Q: The target is an XkdX family protein: MAKVKTYEFWFVQNKMYASKTIKRVHWWNKWLIMYGCIVLAKCKFKAIDITDEDALTIAKIEFEEDGYYEEVMGVRV

The starting nanobody is: QLQLVESGGGLVQAGGSMRLSCAASRNIHRVEVGWHRQAPGKQRELVAKIVVTSINYADSVKGRFTISRDNTKNTVYLQMNSLKVEDTAVYYCAAHDLRTETDYWGQGTQVTVSS

A model of the two together, with the target as the first chain:
Amino acid sequence: MAKVKTYEFWFVQNKMYASKTIKRVHWWNKWLIMYGCIVLAKCKFKAIDITDEDALTIAKIEFEEDGYYEEVMGVRV
Amino acid sequence: QLQLVESGGGLVQAGGSMRLSCAASRNIHRVEVGWHRQAPGKQRELVAKIVVTSINYADSVKGRFTISRDNTKNTVYLQMNSLKVEDTAVYYCAAHDLRTETDYWGQGTQVTVSS
Repeated sequence: MAKVKTYEFWFVQNKMYASKTIKRVHWWNKWLIMYGCIVLAKCKFKAIDITDEDALTIAKIEFEEDGYYEEVMGVRV
Repeated sequence: QLQLVESGGGLVQAGGSMRLSCAASRNIHRVEVGWHRQAPGKQRELVAKIVVTSINYADSVKGRFTISRDNTKNTVYLQMNSLKVEDTAVYYCAAHDLRTETDYWGQGTQVTVSS
């Protein structure tokens, strides 16, 4: 049975730390992300029969194509 | 734009094996790439698809066909084993960009399985 999922990821900068990360967005966590982070870019797509890990990989590549790279403590990861 | 070039088709005896290649003009890591086939008088059907590490096969080819990808060559392969006459078709490489919902198709390669 085909399972269609909608994936939404935000590329964010943490307000308290020198970090830029990708977060998966759900209806229940949107306000938590907005309070704690600056949203720099968004990525949303639908897919059939992929894993959540593969969906994140897709989003990471799309963000990197737009110039957004994850950083922890100022170091690209 | 994404260009796809298929190669590797031809004539093969039933029970034999054949490998198809689909070379892409740019990085396909985030793109869904797959093989479709169309036999004379039939609708085009999905055979196999791959995106990142997620792989799906049509029931008719499970256990006989293997899809794989070489990211360093931007190439997707379809290894076809235990070929049957009913596998005879034009095989098309297709890509689907999940974000833009854009489809790209190759020109197709003929695979003929003789008994």

How does it sit on the target?

A: The prediction gives it no reliable placement. All structures and binding outcomes here are computational estimates, not measurements. Residues are numbered sequentially along each chain, not by an antibody scheme.

Q: What does L98D+R99G do in the nanobody's CDR3?

A: Without a pose, neither old residue has assignable contacts. The pair is predicted to diminish binding. The variant cannot be placed either, so contacts offer no explanation.

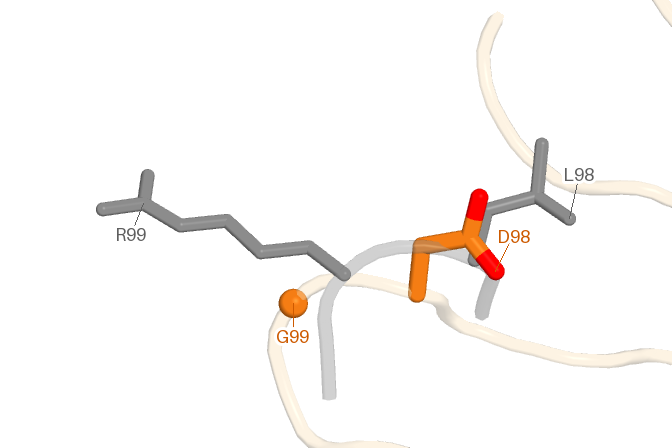
L98D+R99G, with the old binder laid onto the new pose, has old side chains in gray and new in orange, while target residues, blue elsewhere, are too distant to draw. Throughout, dashed lines are the polar contacts of just the one model drawn; some don't hold up in repeat predictions, and the text doesn't count them.

Q: And R30K, in CDR1?

A: R30 likewise has no defined partners. Predicted affinity rises, making this the running best. A pose emerges in which K30 lies against the target's helical I58, I61 and E62 and forms salt bridges to E62 and E65. Both side chains are positive, so lysine's shape probably fits better.

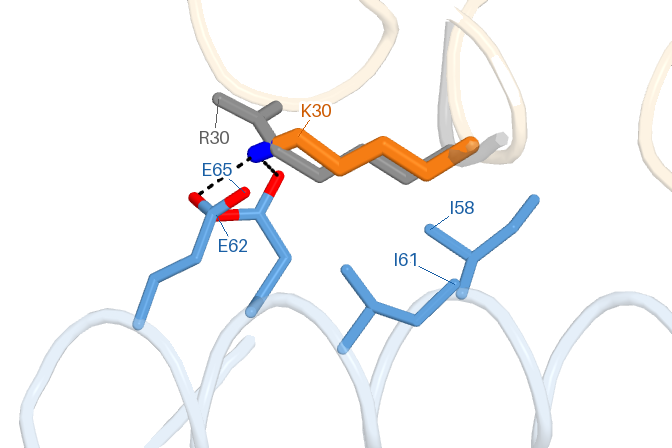
R30K is shown with target residues I58, I61, E62 and E65.

Q: What about K30R+S54T?

A: K30 holds those salt bridges, while S54 in CDR2 rests on the target's I50 and hydrogen-bonds to its D54 and T51 backbone. The variant underperforms in silico, and its placement becomes uncertain. Restoring arginine plausibly undoes the earlier gain, though threonine's share is unknown.

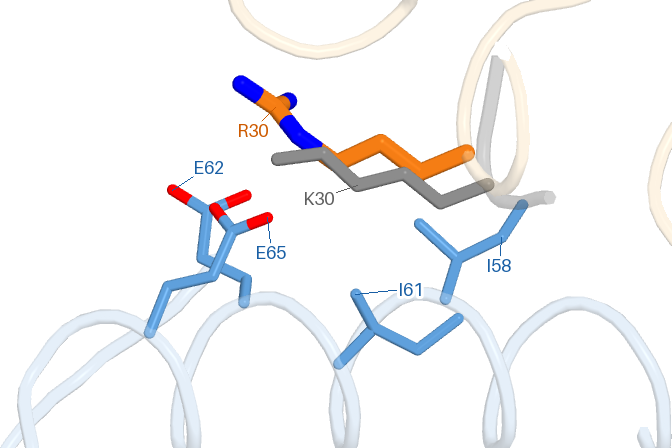
K30R appears beside target residues I58, I61, E62 and E65.

Q: How does H29L fare?

A: H29, in CDR1, only grazes the target's T57 and I61. The mutation is predicted to boost binding and is kept. L29 settles against that isoleucine, suggesting that a nonpolar side chain suits this patch of helix.

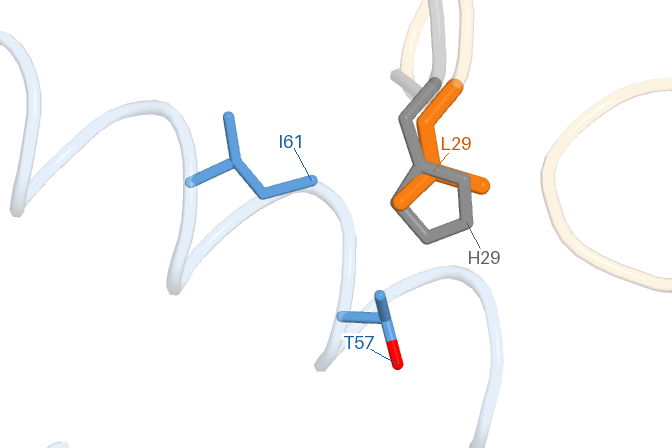
H29L is shown with target residues T57 and I61.

Q: What happens with K49V+S54Q?

A: In CDR2, K49 hydrogen-bonds to the backbone of the target's I48, and S54 engages the target's I50, T51 and D54. Predicted affinity falls sharply, and no dependable pose remains. Lost hydrogen bonds may be responsible, but the two mutations cannot be separated.

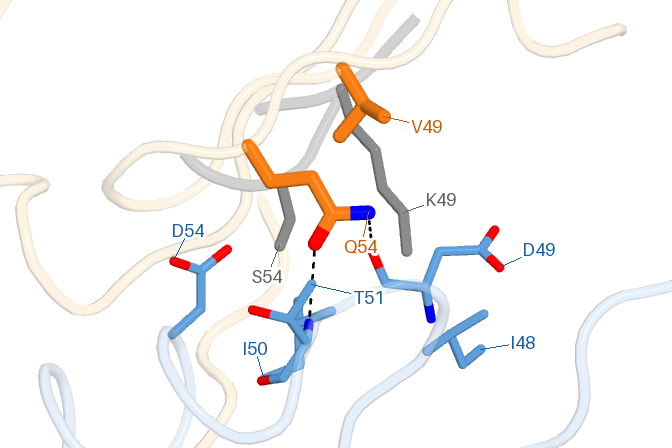
K49V+S54Q appears with target residues I48, D49, I50, T51 and D54.

Q: And S54Y alone?

A: S54 starts with those same contacts. The variant is predicted to bind far more weakly and cannot be placed reliably. Tyrosine may give up serine's hydrogen bonds without offering anything useful in return.

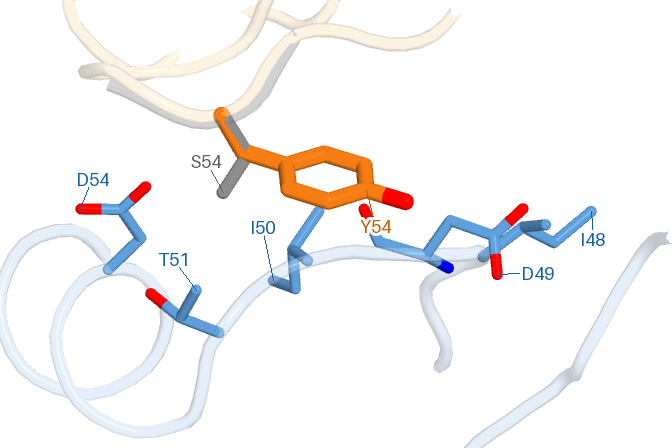
S54Y, laid onto the earlier design's pose, is shown near target residues I48, D49, I50, T51 and D54.

Q: What does R99K change?

A: R99 leans on the target's E62 and forms salt bridges with E62 and D66. Predicted affinity is about level, so the running best retains arginine. K99 still touches the glutamate but bridges only to the aspartate, so keeping a positive charge may be enough here.

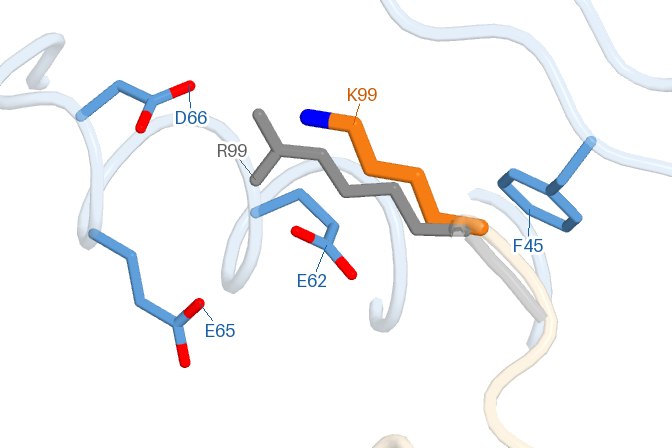
R99K is shown with target residues F45, E62, E65 and D66.

Q: How about D97S+T100Y, also in CDR3?

A: D97 sits near the target's E62, negative beside negative, while T100 has no lasting contact. This step outperforms in silico and becomes the running best. Neither new residue steadily touches the target, and the binder's V51 leaves the target's I50. Relief of charge repulsion is a plausible reason, although neither mutation is tested alone.

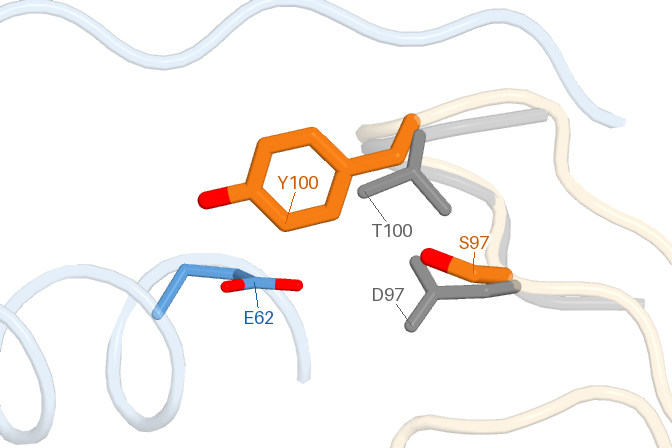
D97S+T100Y appears with target residue E62.

Q: And V31Y+T102I?

A: Neither V31 in CDR1 nor T102 in CDR3 consistently touches the target. The variant is predicted to bind more tightly, and both mutations carry forward. The new residues also lack steady contacts, but others shift. The binder's V51 regains the target's I50, R99 hydrogen-bonds to the target's K42 backbone, and K30 trades packing against the target's I58 for E65. The effect may be indirect, through loop shape.

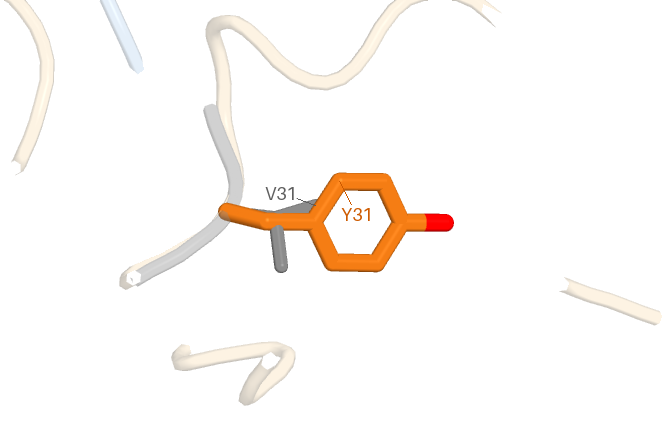
V31Y is shown with no target residue near enough to draw.

Q: What comes of V52T+S54R?

A: V52, in CDR2, nestles against the target's D54, T57 and I58, and S54 has its usual hydrogen bonds. Predicted affinity falls. T52 hydrogen-bonds to the target's D54 but leaves T57, while R54 turns to the target's D49, making a salt bridge and a hydrogen bond to its backbone. The binder's T53 loses its backbone bond to the target's D54. Either mutation could be loosening the loop's hold on the helix.

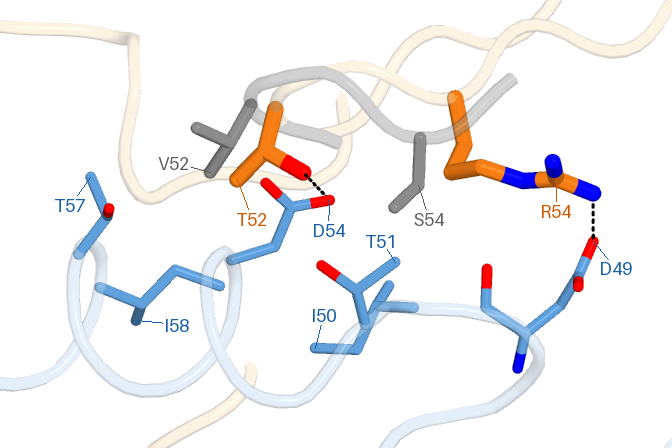
V52T+S54R appears with target residues D49, I50, T51, D54, T57 and I58.

Q: What about V52K?

A: V52 again covers the target's D54, T57 and I58. The mutation is predicted to diminish binding greatly. K52 gains a salt bridge to the target's D54 and a hydrogen bond to T57, but loses I58. The added polar bonds apparently cannot replace valine's nonpolar fit.

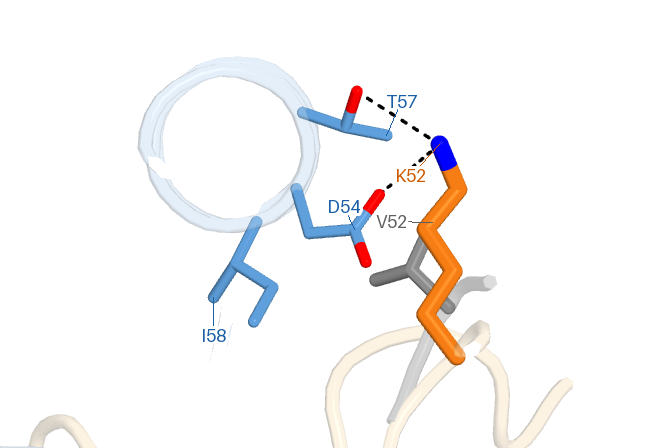
V52K is shown with target residues D54, T57 and I58.

Q: How does L98I do?

A: L98 lies across F45 and A47 on a target strand. The variant underperforms by a wide margin in silico. I98 reaches only the phenylalanine, K30 stops packing against the target's E65, and R99 loses its bond to the target's K42. Isoleucine is also hydrophobic, so branching nearer the backbone probably spoils the fit.

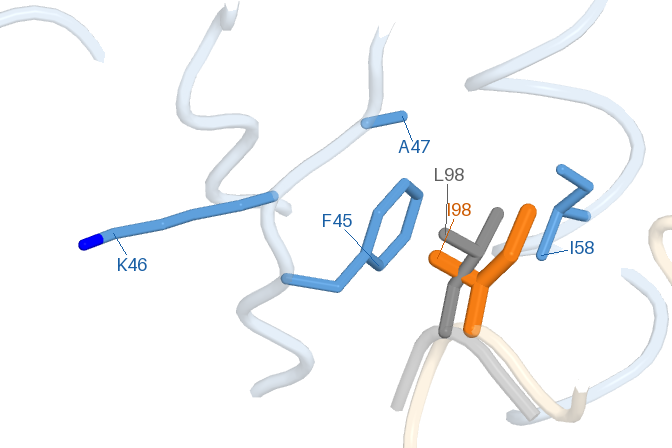
L98I appears with target residues F45, K46, A47 and I58.

Q: And R26K, in CDR1?

A: R26 forms a salt bridge with the target's E65. Predicted binding is essentially unchanged, and arginine stays. K26 has no steady partner, which suggests that this bridge contributes little.

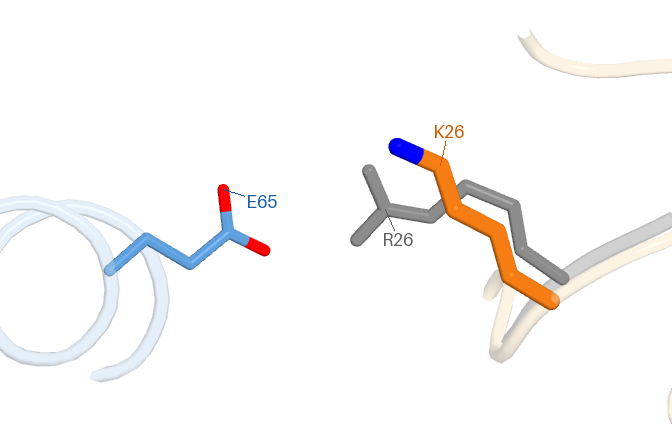
R26K is shown with target residue E65.

Q: What does S54R+N56S do?

A: S54 engages the target's I50, T51 and D54, while N56, also in CDR2, just brushes the target's D49. The pair performs about equally in silico and is not adopted. S56 makes no lasting contact, and R54 again bonds to the target's D49, perhaps compensating for serine's lost bonds. Arginine thus seems tolerable, which points toward V52T as the liability in V52T+S54R.

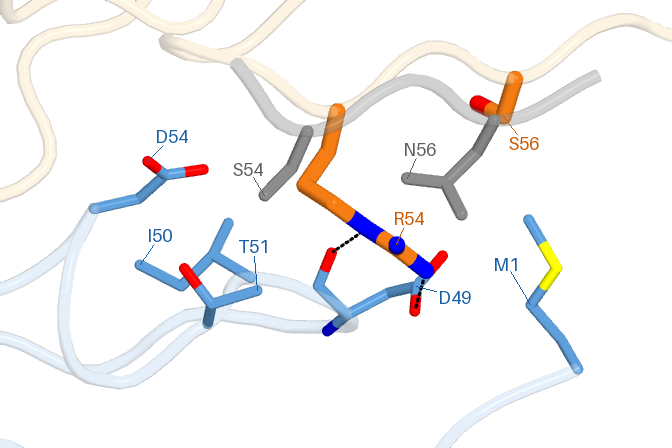
S54R+N56S appears with target residues M1, D49, I50, T51 and D54.

Q: What happens with K30D+R99S?

A: K30 bridges to the target's E62 and E65, and R99 to its E62 and D66. Predicted affinity falls steeply. D30 still lies against the helix but brings negative charge close to both glutamates, and S99 makes only a hydrogen bond to the target's E62. Lost attraction and added repulsion are likely causes, in unknown shares.

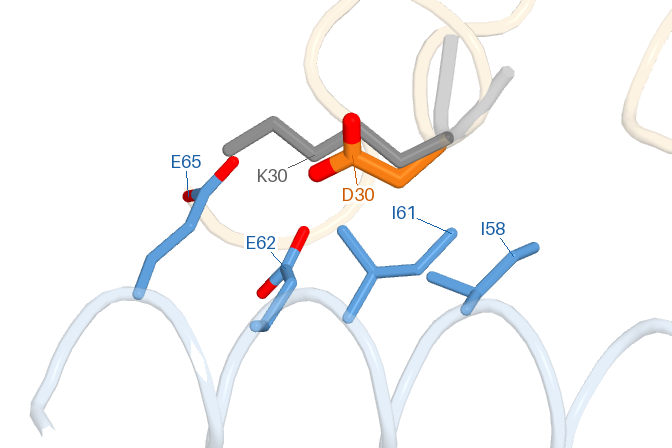
K30D is shown with target residues I58, I61, E62 and E65.

Q: How about L98E?

A: L98 spans the target's F45 and A47. This variant is predicted to bind much more weakly. E98 keeps only the phenylalanine, R26 loses its bridge to the target's E65, and R99 its bond to the target's K42. As with isoleucine, missing the alanine may matter, and a charge probably suits this nonpolar patch poorly.

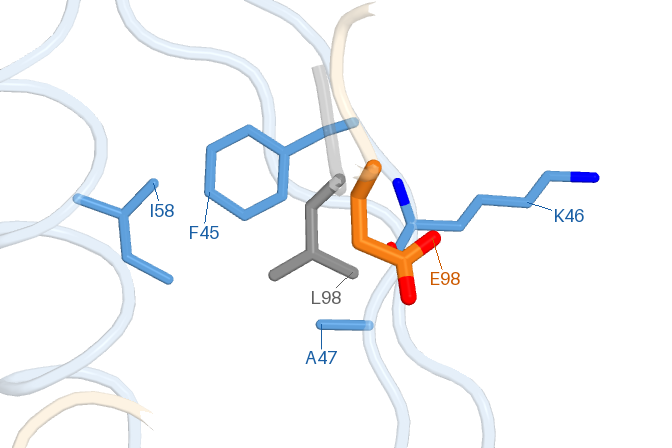
L98E appears with target residues F45, K46, A47 and I58.

Q: And V52S+S54K?

A: V52 sits against the target's D54, T57 and I58, and S54 bonds to its T51 and D54. The pair underperforms in silico. S52 touches and hydrogen-bonds to the aspartate alone, K54 merely skims the surface, and R26 loses its salt bridge. Reduced packing and lost hydrogen bonds could both contribute.

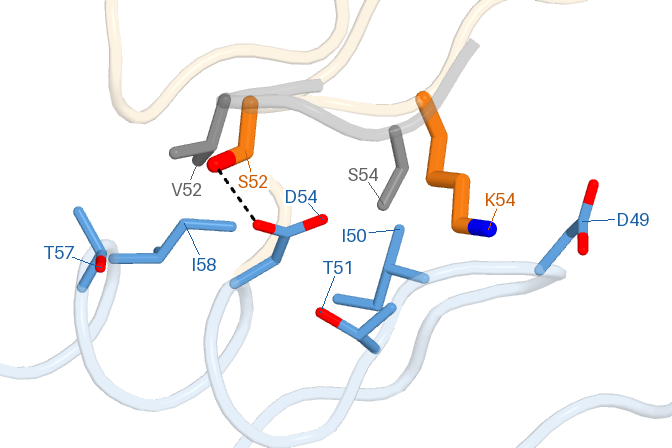
V52S+S54K is shown with target residues D49, I50, T51, D54, T57 and I58.

Q: Which design ranks highest overall?

A: The one carrying H29L+R30K+V31Y+D97S+T100Y+T102I, which has a confidently modelled interface and is predicted to bind far more tightly than the start. Its sequence is: QLQLVESGGGLVQAGGSMRLSCAASRNILKYEVGWHRQAPGKQRELVAKIVVTSINYADSVKGRFTISRDNTKNTVYLQMNSLKVEDTAVYYCAAHSLRYEIDYWGQGTQVTVSS

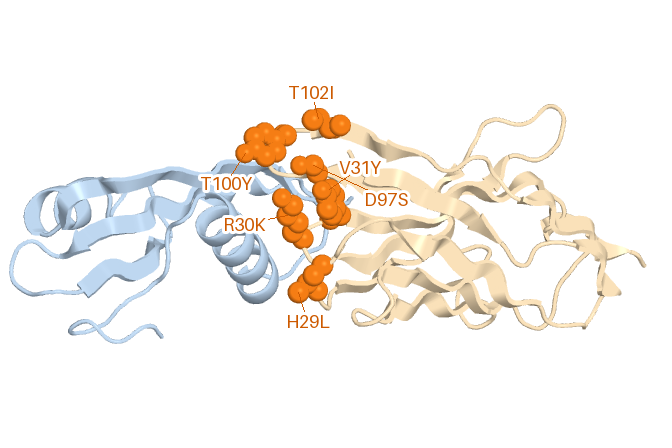
The whole final complex shows the target in pale blue and the binder in pale orange, with side chains that differ from the start as orange spheres.

Q: So what does this target want from a binder?

A: The predictions favor positive charge facing the target's acidic E62, E65 and D66: lysine rather than arginine at binder position 30, and either at 99. They also favor well-fitted nonpolar side chains, with L29 on the target's I61, V52 on its T57 and I58, and L98 across its F45 and A47.

In CDR2, the binder's K49, T53 and S54 supply hydrogen bonds, though arginine appears acceptable at 54 alongside N56S. The binder's S97 with Y100, and Y31 with I102, are favored as pairs despite lacking steady contacts.

The predictions argue against acidic residues near the target's acidic helix and, on the binder, against polar or charged replacements at 52, tyrosine at 54, and glutamate or even isoleucine at 98.